Minibinder mutations against endoribonuclease YbeY

The target is the bacterial endoribonuclease YbeY.

Target sequence: MEILISNRQKKSKFNLSKIRSIAEEMLRFEDAPDNVELSIVLCDDDFIQKLNNDYLGHNRPTDVLSFPIEDDELETGVRAIGDVVISVETAARQAEKLNHSIGLEVAFLLIHGVLHLQGYDHDTRGEQLRMRDREAAICRHLCDRKLLKGLETEGPATLIARVDKKTRPTGRKPSPDAGTGSSEKPKRAGKTGGRHLNG

Starting binder sequence: MVRVVAFDLSDPDDRRALREFARRMRERGVGGASWPVVVGQLLDFLPDVRARLEGDVVVLEGRDPAYVEDVRELLPDVEIVEVDRDDDR

Predicted structure:
């Protein structure tokens, strides 16, 4: 299991080893094969906004984007599942508004982004509830494994409350984000969010 | 007629060119595997160039026509495509 982290921002310092451990444990909890590869991009608003414009046509910052990929032809025996792109600047604003640490916000966005790569979406009420239940289960598991220590300022109860209040930082209760990744999440890896970032 | 750089995501050769760039970035410790992220990383080397998606084709547009040569240095096997601009017919 390989977790690649591309840190494209300098505004906040992160324990990247901890983020990697969270991603690994989450993928194991989801029964991902041992040969999977996940890429995590920590970036600023400018970078994620360019991606969002180029594929979804939304000219505004977003907190997280997920881009699945088709089977990886680069390396035999590796199962690359995609990229999760997180704006640290947006996460910081959301963490402040929700009164918890930026580290906990990034962990929640990572959980949310990975579930999108695994084909969860929010197009229907049933899908929204199923994804929310899964997010809560993962959060509880990570808390039980003590993987969130050092990311919280107040402890694991904050993350559980985060899930109960919202399903994700900016679209909690999946404000029936019809357009979000629904097109990109269930799609074949052959078209990475092949929706237009701008349109 | 204007020349642009375009990647046809349905074309194996164009996908290979992007994957080769991604492989070189991974050797430098930079992750990224999906075309949107890899194109975003490519644009870090190409100031004043933008990308848009038309169907399965990623189109790069630069203000300075010389951007085409910069792209070829980064992706030697990429093809240049002529695109009509402002001339619908």
């Amino acid at each position: 299991m390989e977790i690649l982290i591309s840190n494209r921002q300098k505004k906040s310092k992160f324990n990247l080893s901890k983020i990697r451990s969270i991603a690994e444990e989450m993928l194991r909890f989801e029964d991902a094969p041992d040969n999977v590869e996940l890429s995590i991009v920590l970036c600023d608003d400018d970078f994620i906004q360019k991606l969002n414009n180029d594929y979804l046509g939304h000219n505004r910052p977003t907190d997280v984007l997920s881009f699945p990929i088709e089977d990886d032809e680069l390396e035999t025996g590796v199962r690359a599942i995609g990229d999760v792109v997180i704006s640290v600047e947006t996460a910081a604003r959301q963490a402040e508004k929700l009164n918890h640490s930026i580290g906990l916000e990034v962990a929640f966005l990572l959980i949310h982004g990975v579930l999108h790569l695994q084909g969860y979406d929010h197009d229907t009420r049933g899908e929204q509830l199923r994804m929310r239940d899964r997010e809560a289960a993962i959060c509880r598991h990570l808390c039980d494994r003590k993987l969130l220590k050092g990311l919280e300022t107040e402890g694991p109860a904050t993350l559980i409350a985060r899930v109960d209040k919202k399903t994700r930082p900016t679209g909690r209760k999946p404000s029936p984000d019809a357009g979000t990744g629904s097109s990109e999440k269930p799609k074949r890896a052959g078209k990475t969010g092949g929706r237009h970032l701008n349109g | 007629m204007v020349r642009v750089v375009a990647f046809d995501l349905s074309d194996p050769d164009d996908r290979r060119a992007l994957r080769e760039f991604a492989r070189r970035m991974r050797e430098r410790g930079v992750g990224g595997a999906s075309w949107p992220v890899v194109v975003g990383q490519l644009l870090d080397f190409l100031p004043d160039v933008r990308a848009r998606l038309e169907g399965d084709v990623v189109v790069l547009e630069g203000r300075d026509p010389a951007y085409v040569e910069d792209v070829r240095e980064l992706l030697p096997d990429v093809e240049i495509v002529e695109v009509d601009r402002d001339d619908d017919r």

All structures and binding outcomes here are computed predictions, and none has been measured.

In step 1, the Val37→Arg/Leu53→Arg variant is dropped, as it is predicted to bind far worse than the starting binder. Binder Val37, in helix 2, rests on target Phe67 and Asp83, and binder Leu53, in strand 2, on target Tyr55. The variant has no reliable docked position. Long, charged side chains probably suit these largely aromatic contacts poorly, though neither mutation is tested alone.

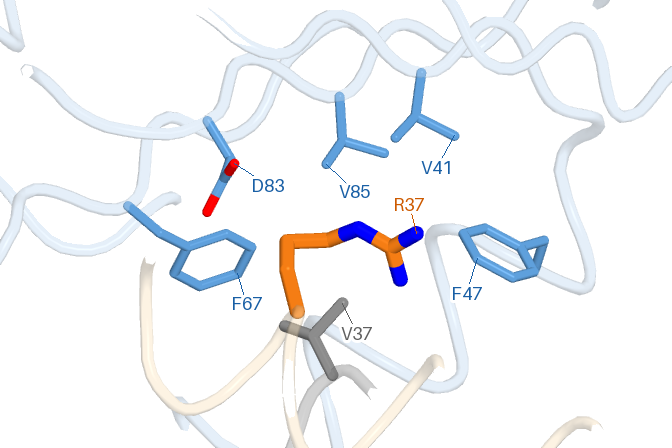
Val37→Arg near target Val41, Phe67 and Asp83, with the old side chain gray, the new one orange and target residues blue. In every panel, a dashed line is a polar contact in that particular model; the text goes by what most predictions agree on, which may be fewer bonds.

With Gly31→Ser/Gly32→Tyr/Pro36→Val, the step 2 binder is expected to bind far less strongly. In the parent sequence, the backbone of loop residue Gly32 hydrogen-bonds to target Ser39, and Pro36 in helix 2 lies against target Tyr55 and Phe67. No convincing complex forms, perhaps because replacing two flexible glycines and a rigid proline reshapes this stretch.

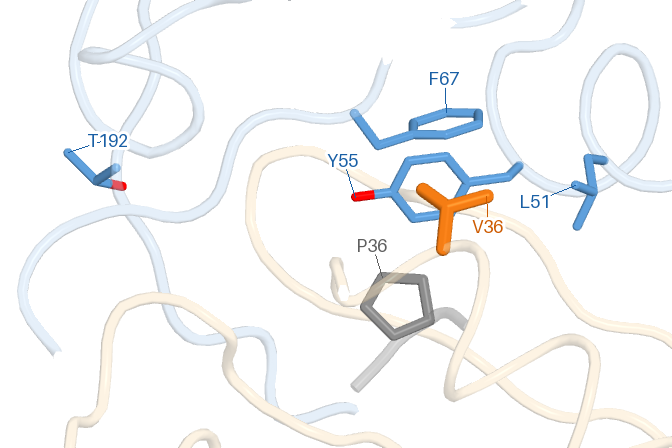
Pro36→Val beside target Leu51, Tyr55 and Phe67.

Modelling Ala51→Lys/Gly55→Tyr/Asp56→Tyr in step 3 suggests much poorer binding. Binder Ala51, in strand 2, only grazes target Asp54, and the two loop residues make no lasting target contact. These sparse contacts do not explain why the variant fails to dock reliably.

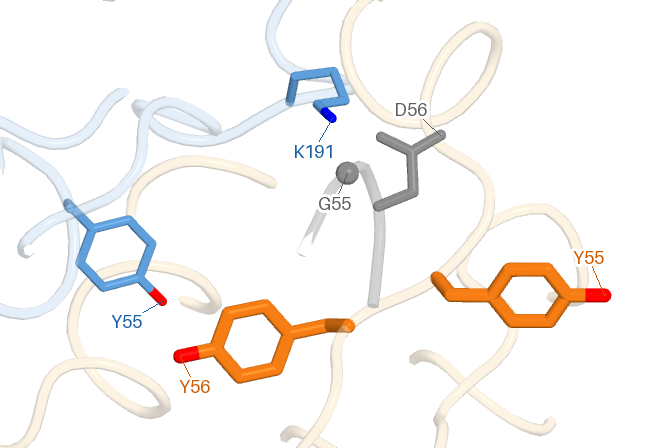
Gly55→Tyr/Asp56→Tyr laid onto the parent pose, near target Tyr55 and Lys191.

The Trp35→Pro variant of step 4 brings no predicted gain or loss and is not kept. The binder shifts, but either residue at this helix 2 position only brushes target Tyr55, so the large indole ring appears dispensable.

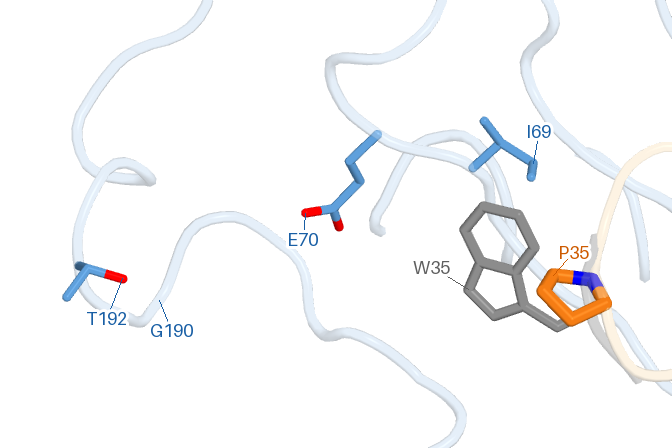
Trp35→Pro with target Ile69 and Glu70.

If the binder takes Gly31→Met, as in step 5, it is predicted to bind less strongly. The loop glycine makes faint contact with target Leu4, Ser6 and Ser39, whereas methionine presses against target Leu4, Ile5 and Ser6. The binder moves, bringing its Val39 onto target Tyr55 and its Asp56 onto target Arg188. More contact need not mean a better interface, and the cause of the loss is unclear.

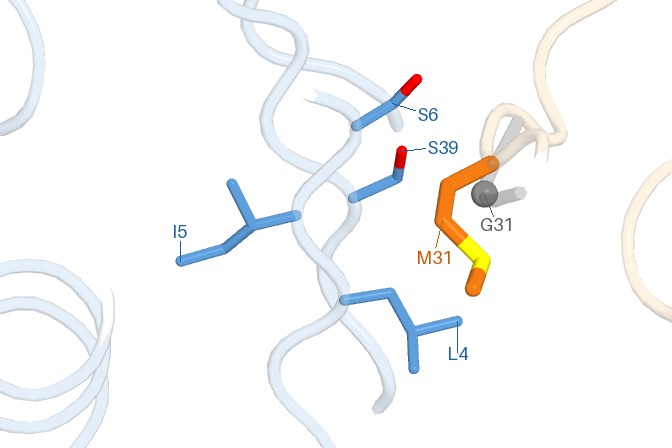
Gly31→Met beside target Leu4, Ile5, Ser6 and Ser39.

For step 6, modelling Gly29→Phe/Ser34→Lys/Pro36→Asn points to much poorer binding, with no dependable placement. Binder Gly29 has no steady partner, but Ser34 in the same loop sits against target Phe67 and Ile69 and hydrogen-bonds to target Asp83 through both backbone and side chain. Lysine may be too long for that arrangement despite its complementary charge. Polar asparagine may also replace the binder's proline poorly against target Tyr55 and Phe67.

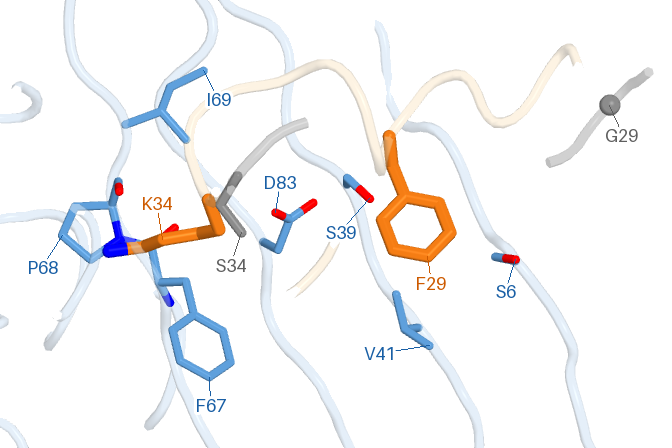
Ser34→Lys/Gly29→Phe laid onto the parent pose, with target Ser6, Phe67, Ile69 and Asp83.

The Gly29→Tyr/Asp44→Glu variant of step 7 is dropped, with far worse predicted binding and no settled pose. Binder Asp44, in helix 2, forms a salt bridge with target Arg8, and glutamate retains the charge. Both variants with an aromatic residue at binder position 29 fare badly, so the loop may need this glycine, though neither isolates it.

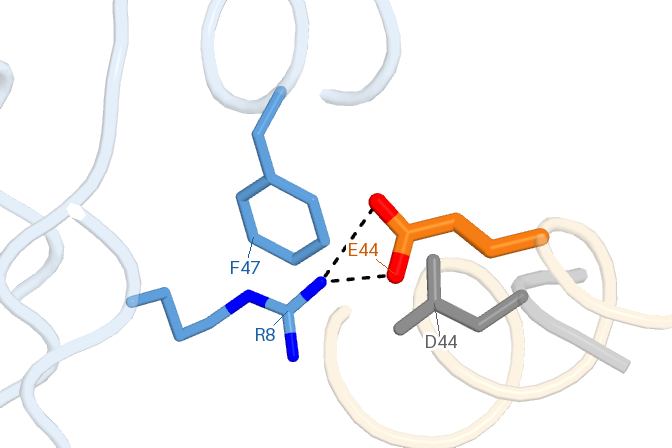
Asp44→Glu near target Arg8 and Phe47.

Given Gly31→Leu/Asp44→Glu in step 8, the binder is expected to bind less strongly. Leucine, like methionine before it, reaches target Leu4, Ile5 and Ser6. Glutamate keeps the bridge to target Arg8 and adds contact with target Phe47. However, the binder shifts and its Gly32 loses the backbone hydrogen bond to target Ser39, which may outweigh the added packing.

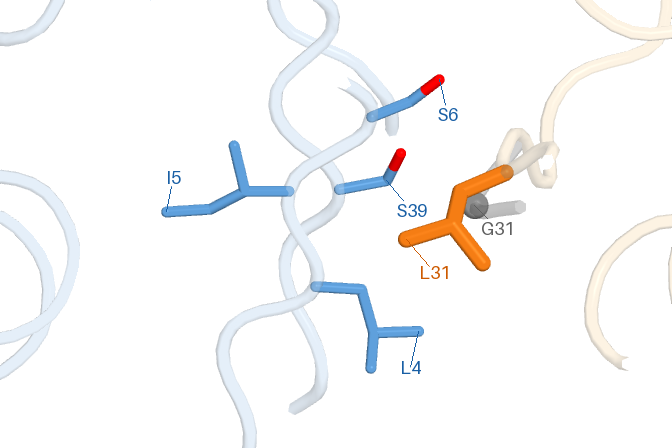
Gly31→Leu beside target Leu4, Ile5, Ser6 and Ser39.

The calculation for Arg19→Val/Val37→Phe in step 9 suggests much poorer binding. Binder Arg19, in helix 1, only skims target Asp72, while binder Val37 fits against target Phe67 and Asp83. The variant cannot be placed with confidence. A phenyl ring, although hydrophobic, may be too large for the valine's space.

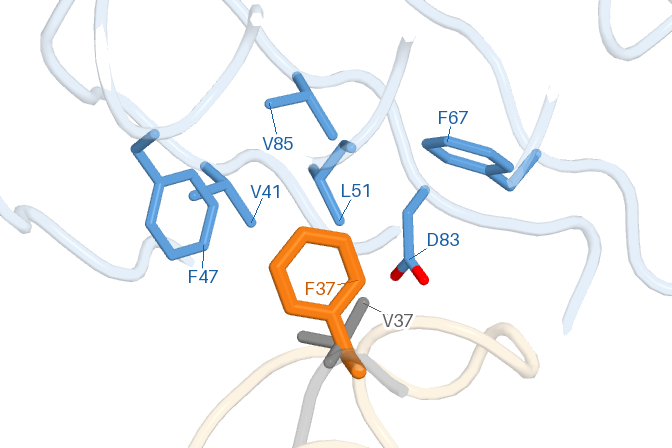
Val37→Phe among target Val41, Phe67, Asp83 and Val85.

In step 10, the Gly32→Ala/Trp35→Met/Gln41→Asn variant is predicted to bind about as well as the parent sequence, which stays. The backbone hydrogen bond to target Ser39 passes from binder residue 32 to Gly31, and binder Met35 makes no steady contact. In helix 2, Asn41 turns a light touch on target Arg8 into a hydrogen bond, while binder Ala33 settles onto target Ile69 and Gly82. The changes may offset one another.

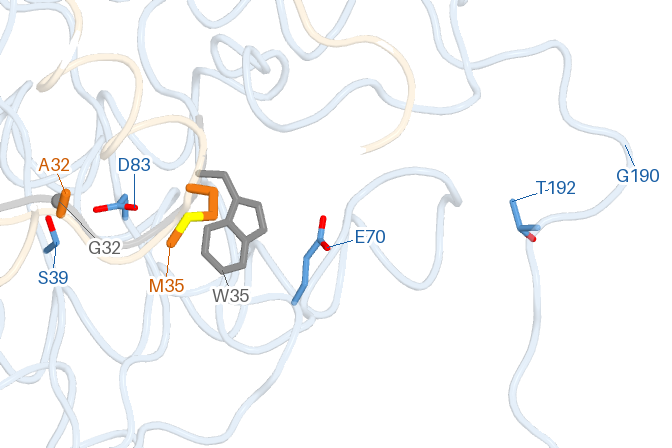
Trp35→Met/Gly32→Ala with target Ser39, Glu70 and Asp83.

With Arg19→Phe/Val37→Trp/Asp56→Glu, the step 11 binder is predicted to bind far less strongly and finds no reliable pose. Of the replaced residues, only Val37 is firmly engaged, against target Phe67 and Asp83. Crowding by the larger side chain is again a plausible cause.

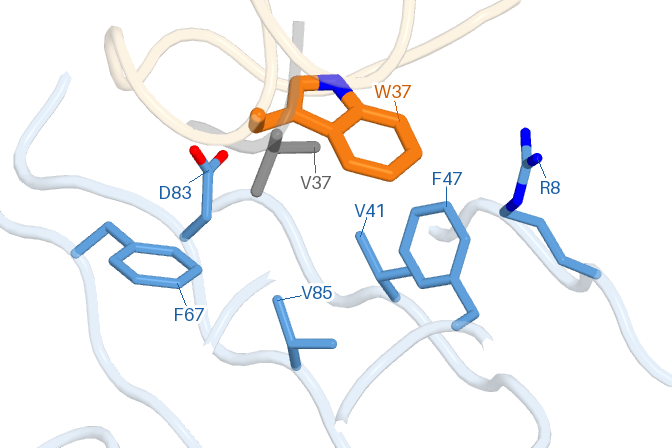
Val37→Trp among target Val41, Phe47, Phe67 and Asp83.

Modelling Arg19→Ala/Arg26→Lys/Pro36→Ile in step 12 suggests poorer binding. In binder helix 1, Lys26 keeps arginine's contact with target Leu4 and salt bridge with target Glu37, but no longer packs against that glutamate. Isoleucine retains proline's aromatic partners. In the shifted pose, binder Ala19 meets target Leu74, and binder Ala33 meets target Ile69 and Gly82. Losing arginine's broad, flat tip or proline's rigidity could account for the decline.

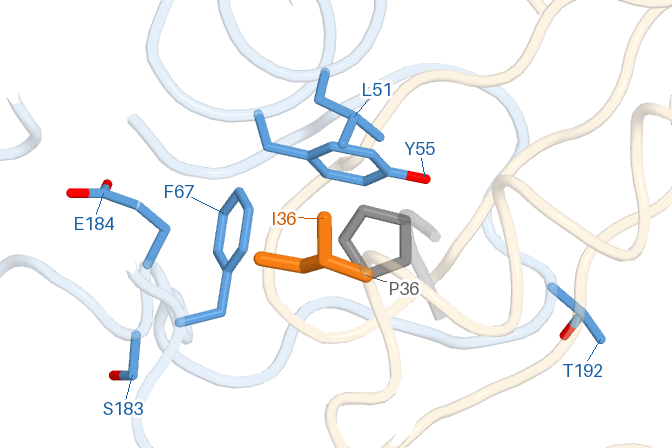
Pro36→Ile beside target Leu51, Tyr55 and Phe67.

The Gly40→Arg/Leu53→Gln variant of step 13 shows no predicted gain or loss and is set aside. Binder Gly40, in helix 2, hardly reaches target Phe47, whereas arginine lies across target Phe47, Lys50 and Leu51 and forms a salt bridge with target Asp54. Repulsion from that lysine, and glutamine's weaker contact with target Tyr55, may cancel the benefit.

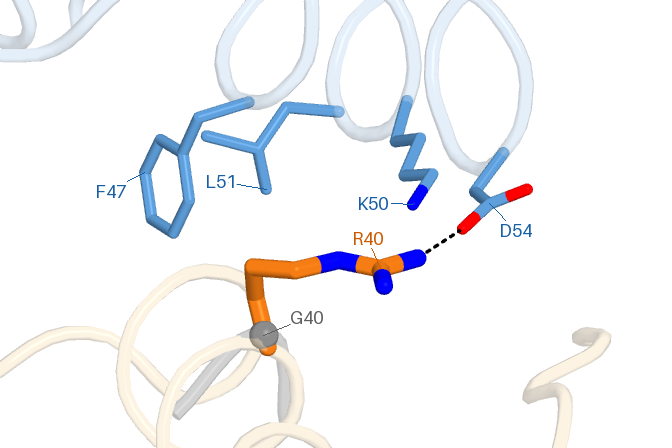
Gly40→Arg with target Phe47, Lys50, Leu51 and Asp54.

If the binder takes Gly31→Phe/Gly40→Met, as in step 14, it is predicted to bind more strongly, and this becomes the parent sequence. Both glycines made only faint contact. Phenylalanine now rests on target Leu4 and Ile5, with a backbone hydrogen bond to target Ser6, and methionine covers target Phe47, Lys50 and Leu51 without arginine's charge. The binder shifts: its Ala33 gains target Ile69, its Arg26 leaves target Leu4, and its Gly32 loses the bond to target Ser39. Added nonpolar packing probably helps, but neither mutation can be credited alone.

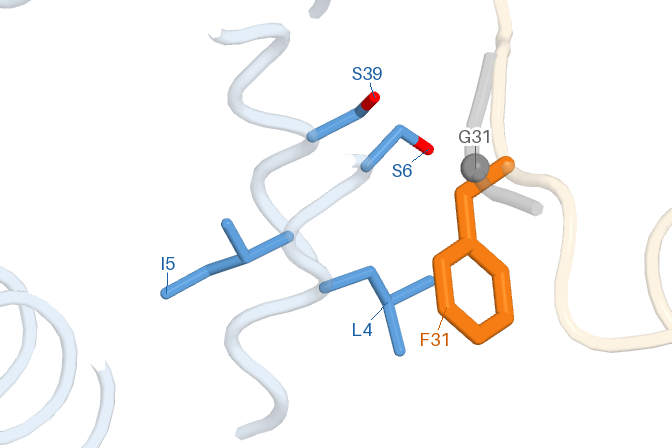
Gly31→Phe beside target Leu4, Ile5, Ser6 and Ser39.

The calculation for Arg23→Met/Phe31→Leu/Val37→Glu in step 15 indicates much poorer binding, in a different pose. Binder residue 23, in helix 1, trades a salt bridge with target Glu75 for contact with target Val41 and Phe47. Binder residue 31 moves to target Leu51, Phe67, Asp83 and Val85, and binder Glu37 has no lasting contact. The valine it replaces sat against target Asp83, so repulsion between acids may drive the rearrangement.

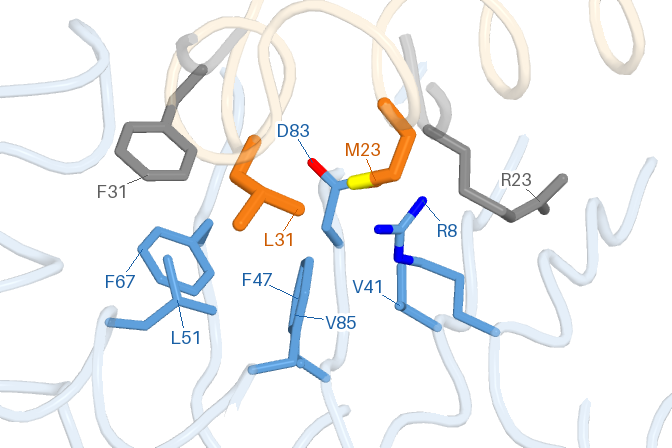
Phe31→Leu/Arg23→Met with the old binder laid onto the new pose, near target Val41, Phe47, Phe67 and Asp83.

The Val37→Ala variant of step 16 is dropped, since it is predicted to bind far worse. Trimming the side chain that lies against target Asp83 is enough to leave the docking uncertain. Together with the larger and charged replacements, this suggests a snug site that favors valine's size and branched shape.

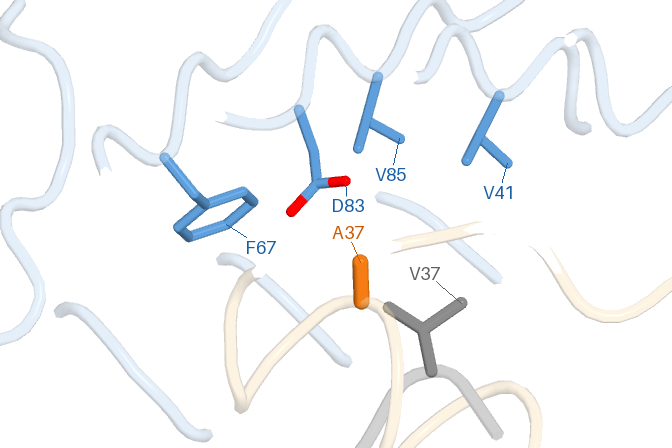
Val37→Ala among target Val41, Phe67, Asp83 and Val85.

With Val30→Leu in step 17, the binder is expected to bind more strongly, and the mutation joins the parent sequence. The loop valine only grazes target Ser6, and leucine adds just a light touch on target Arg8. The benefit may be indirect: as the pose shifts, binder Phe31 gains a backbone hydrogen bond to target Ser39, and binder Val37 regains target Phe67.

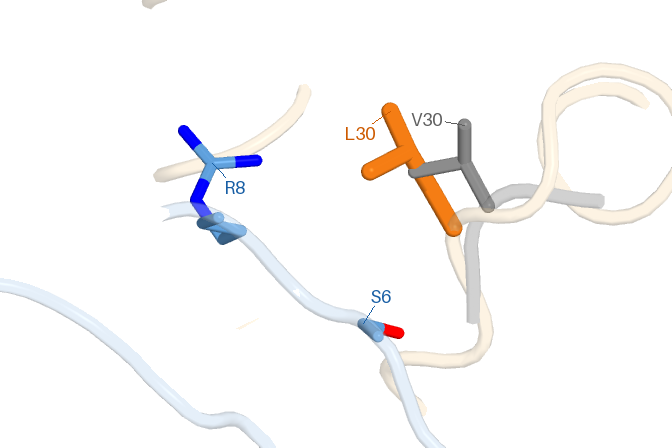
Val30→Leu near target Ser6 and Arg8.

Modelling Gly32→Ala/Trp35→Leu/Leu53→Val in step 18 suggests better binding, and all three are kept. Binder Val53 sits against target Asp54 and Tyr55, which leucine only brushed. Binder residue 35 gives up its contact with target Tyr55, and binder residue 32 stays lightly engaged. After a shift, binder Ala33 meets target Gly82, and binder Ala51 makes a backbone hydrogen bond to target Lys50. Meanwhile binder Phe31 loses target Ile5 and Ser39, and binder Val37 loses target Phe67. Valine suits strands and may seat strand 2 more closely, but its effect is not isolated.

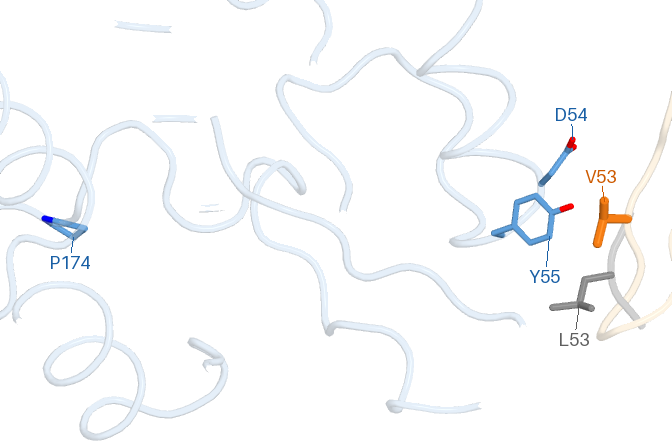
Leu53→Val beside target Asp54 and Tyr55.

The best design carries Val30→Leu/Gly31→Phe/Gly32→Ala/Trp35→Leu/Gly40→Met/Leu53→Val. It has a confidently modelled interface and is predicted to bind far better than the starting binder.

Final binder sequence: MVRVVAFDLSDPDDRRALREFARRMRERGLFAASLPVVVMQLLDFLPDVRARVEGDVVVLEGRDPAYVEDVRELLPDVEIVEVDRDDDR

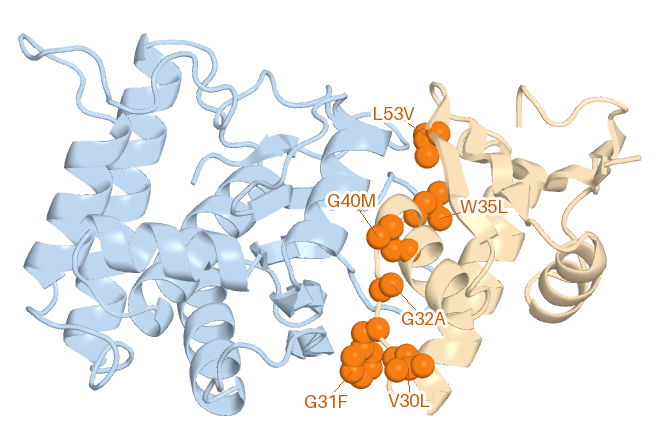
The final complex, with the target pale blue, the binder pale orange and side chains that differ from the start as orange spheres.

For YbeY, the predictions favor compact binder residues around target Phe67 and Asp83. Binder Ala33 and Ser34 hydrogen-bond to the aspartate, Pro36 lies on target Tyr55 and Phe67, and binder Val37 is the clearest single requirement. Around this core they favor nonpolar packing, with binder Phe31 on target Leu4, binder Met40 across target Phe47, Lys50 and Leu51, and binder Val53 on target Asp54 and Tyr55. Binder Leu30 seems to help indirectly, and position 35 tolerates several side chains. Binder Arg19, Arg26 and Asp44 supply opposite charges to target Glu73, Glu37 and Arg8, respectively.

The predictions argue against alanine at binder position 37 and methionine at 31. On the weaker evidence of combined mutations, they also disfavor bulky or charged residues at 37, leucine at 31, aromatic residues at 29, and replacing the binder's Ser34 or Pro36.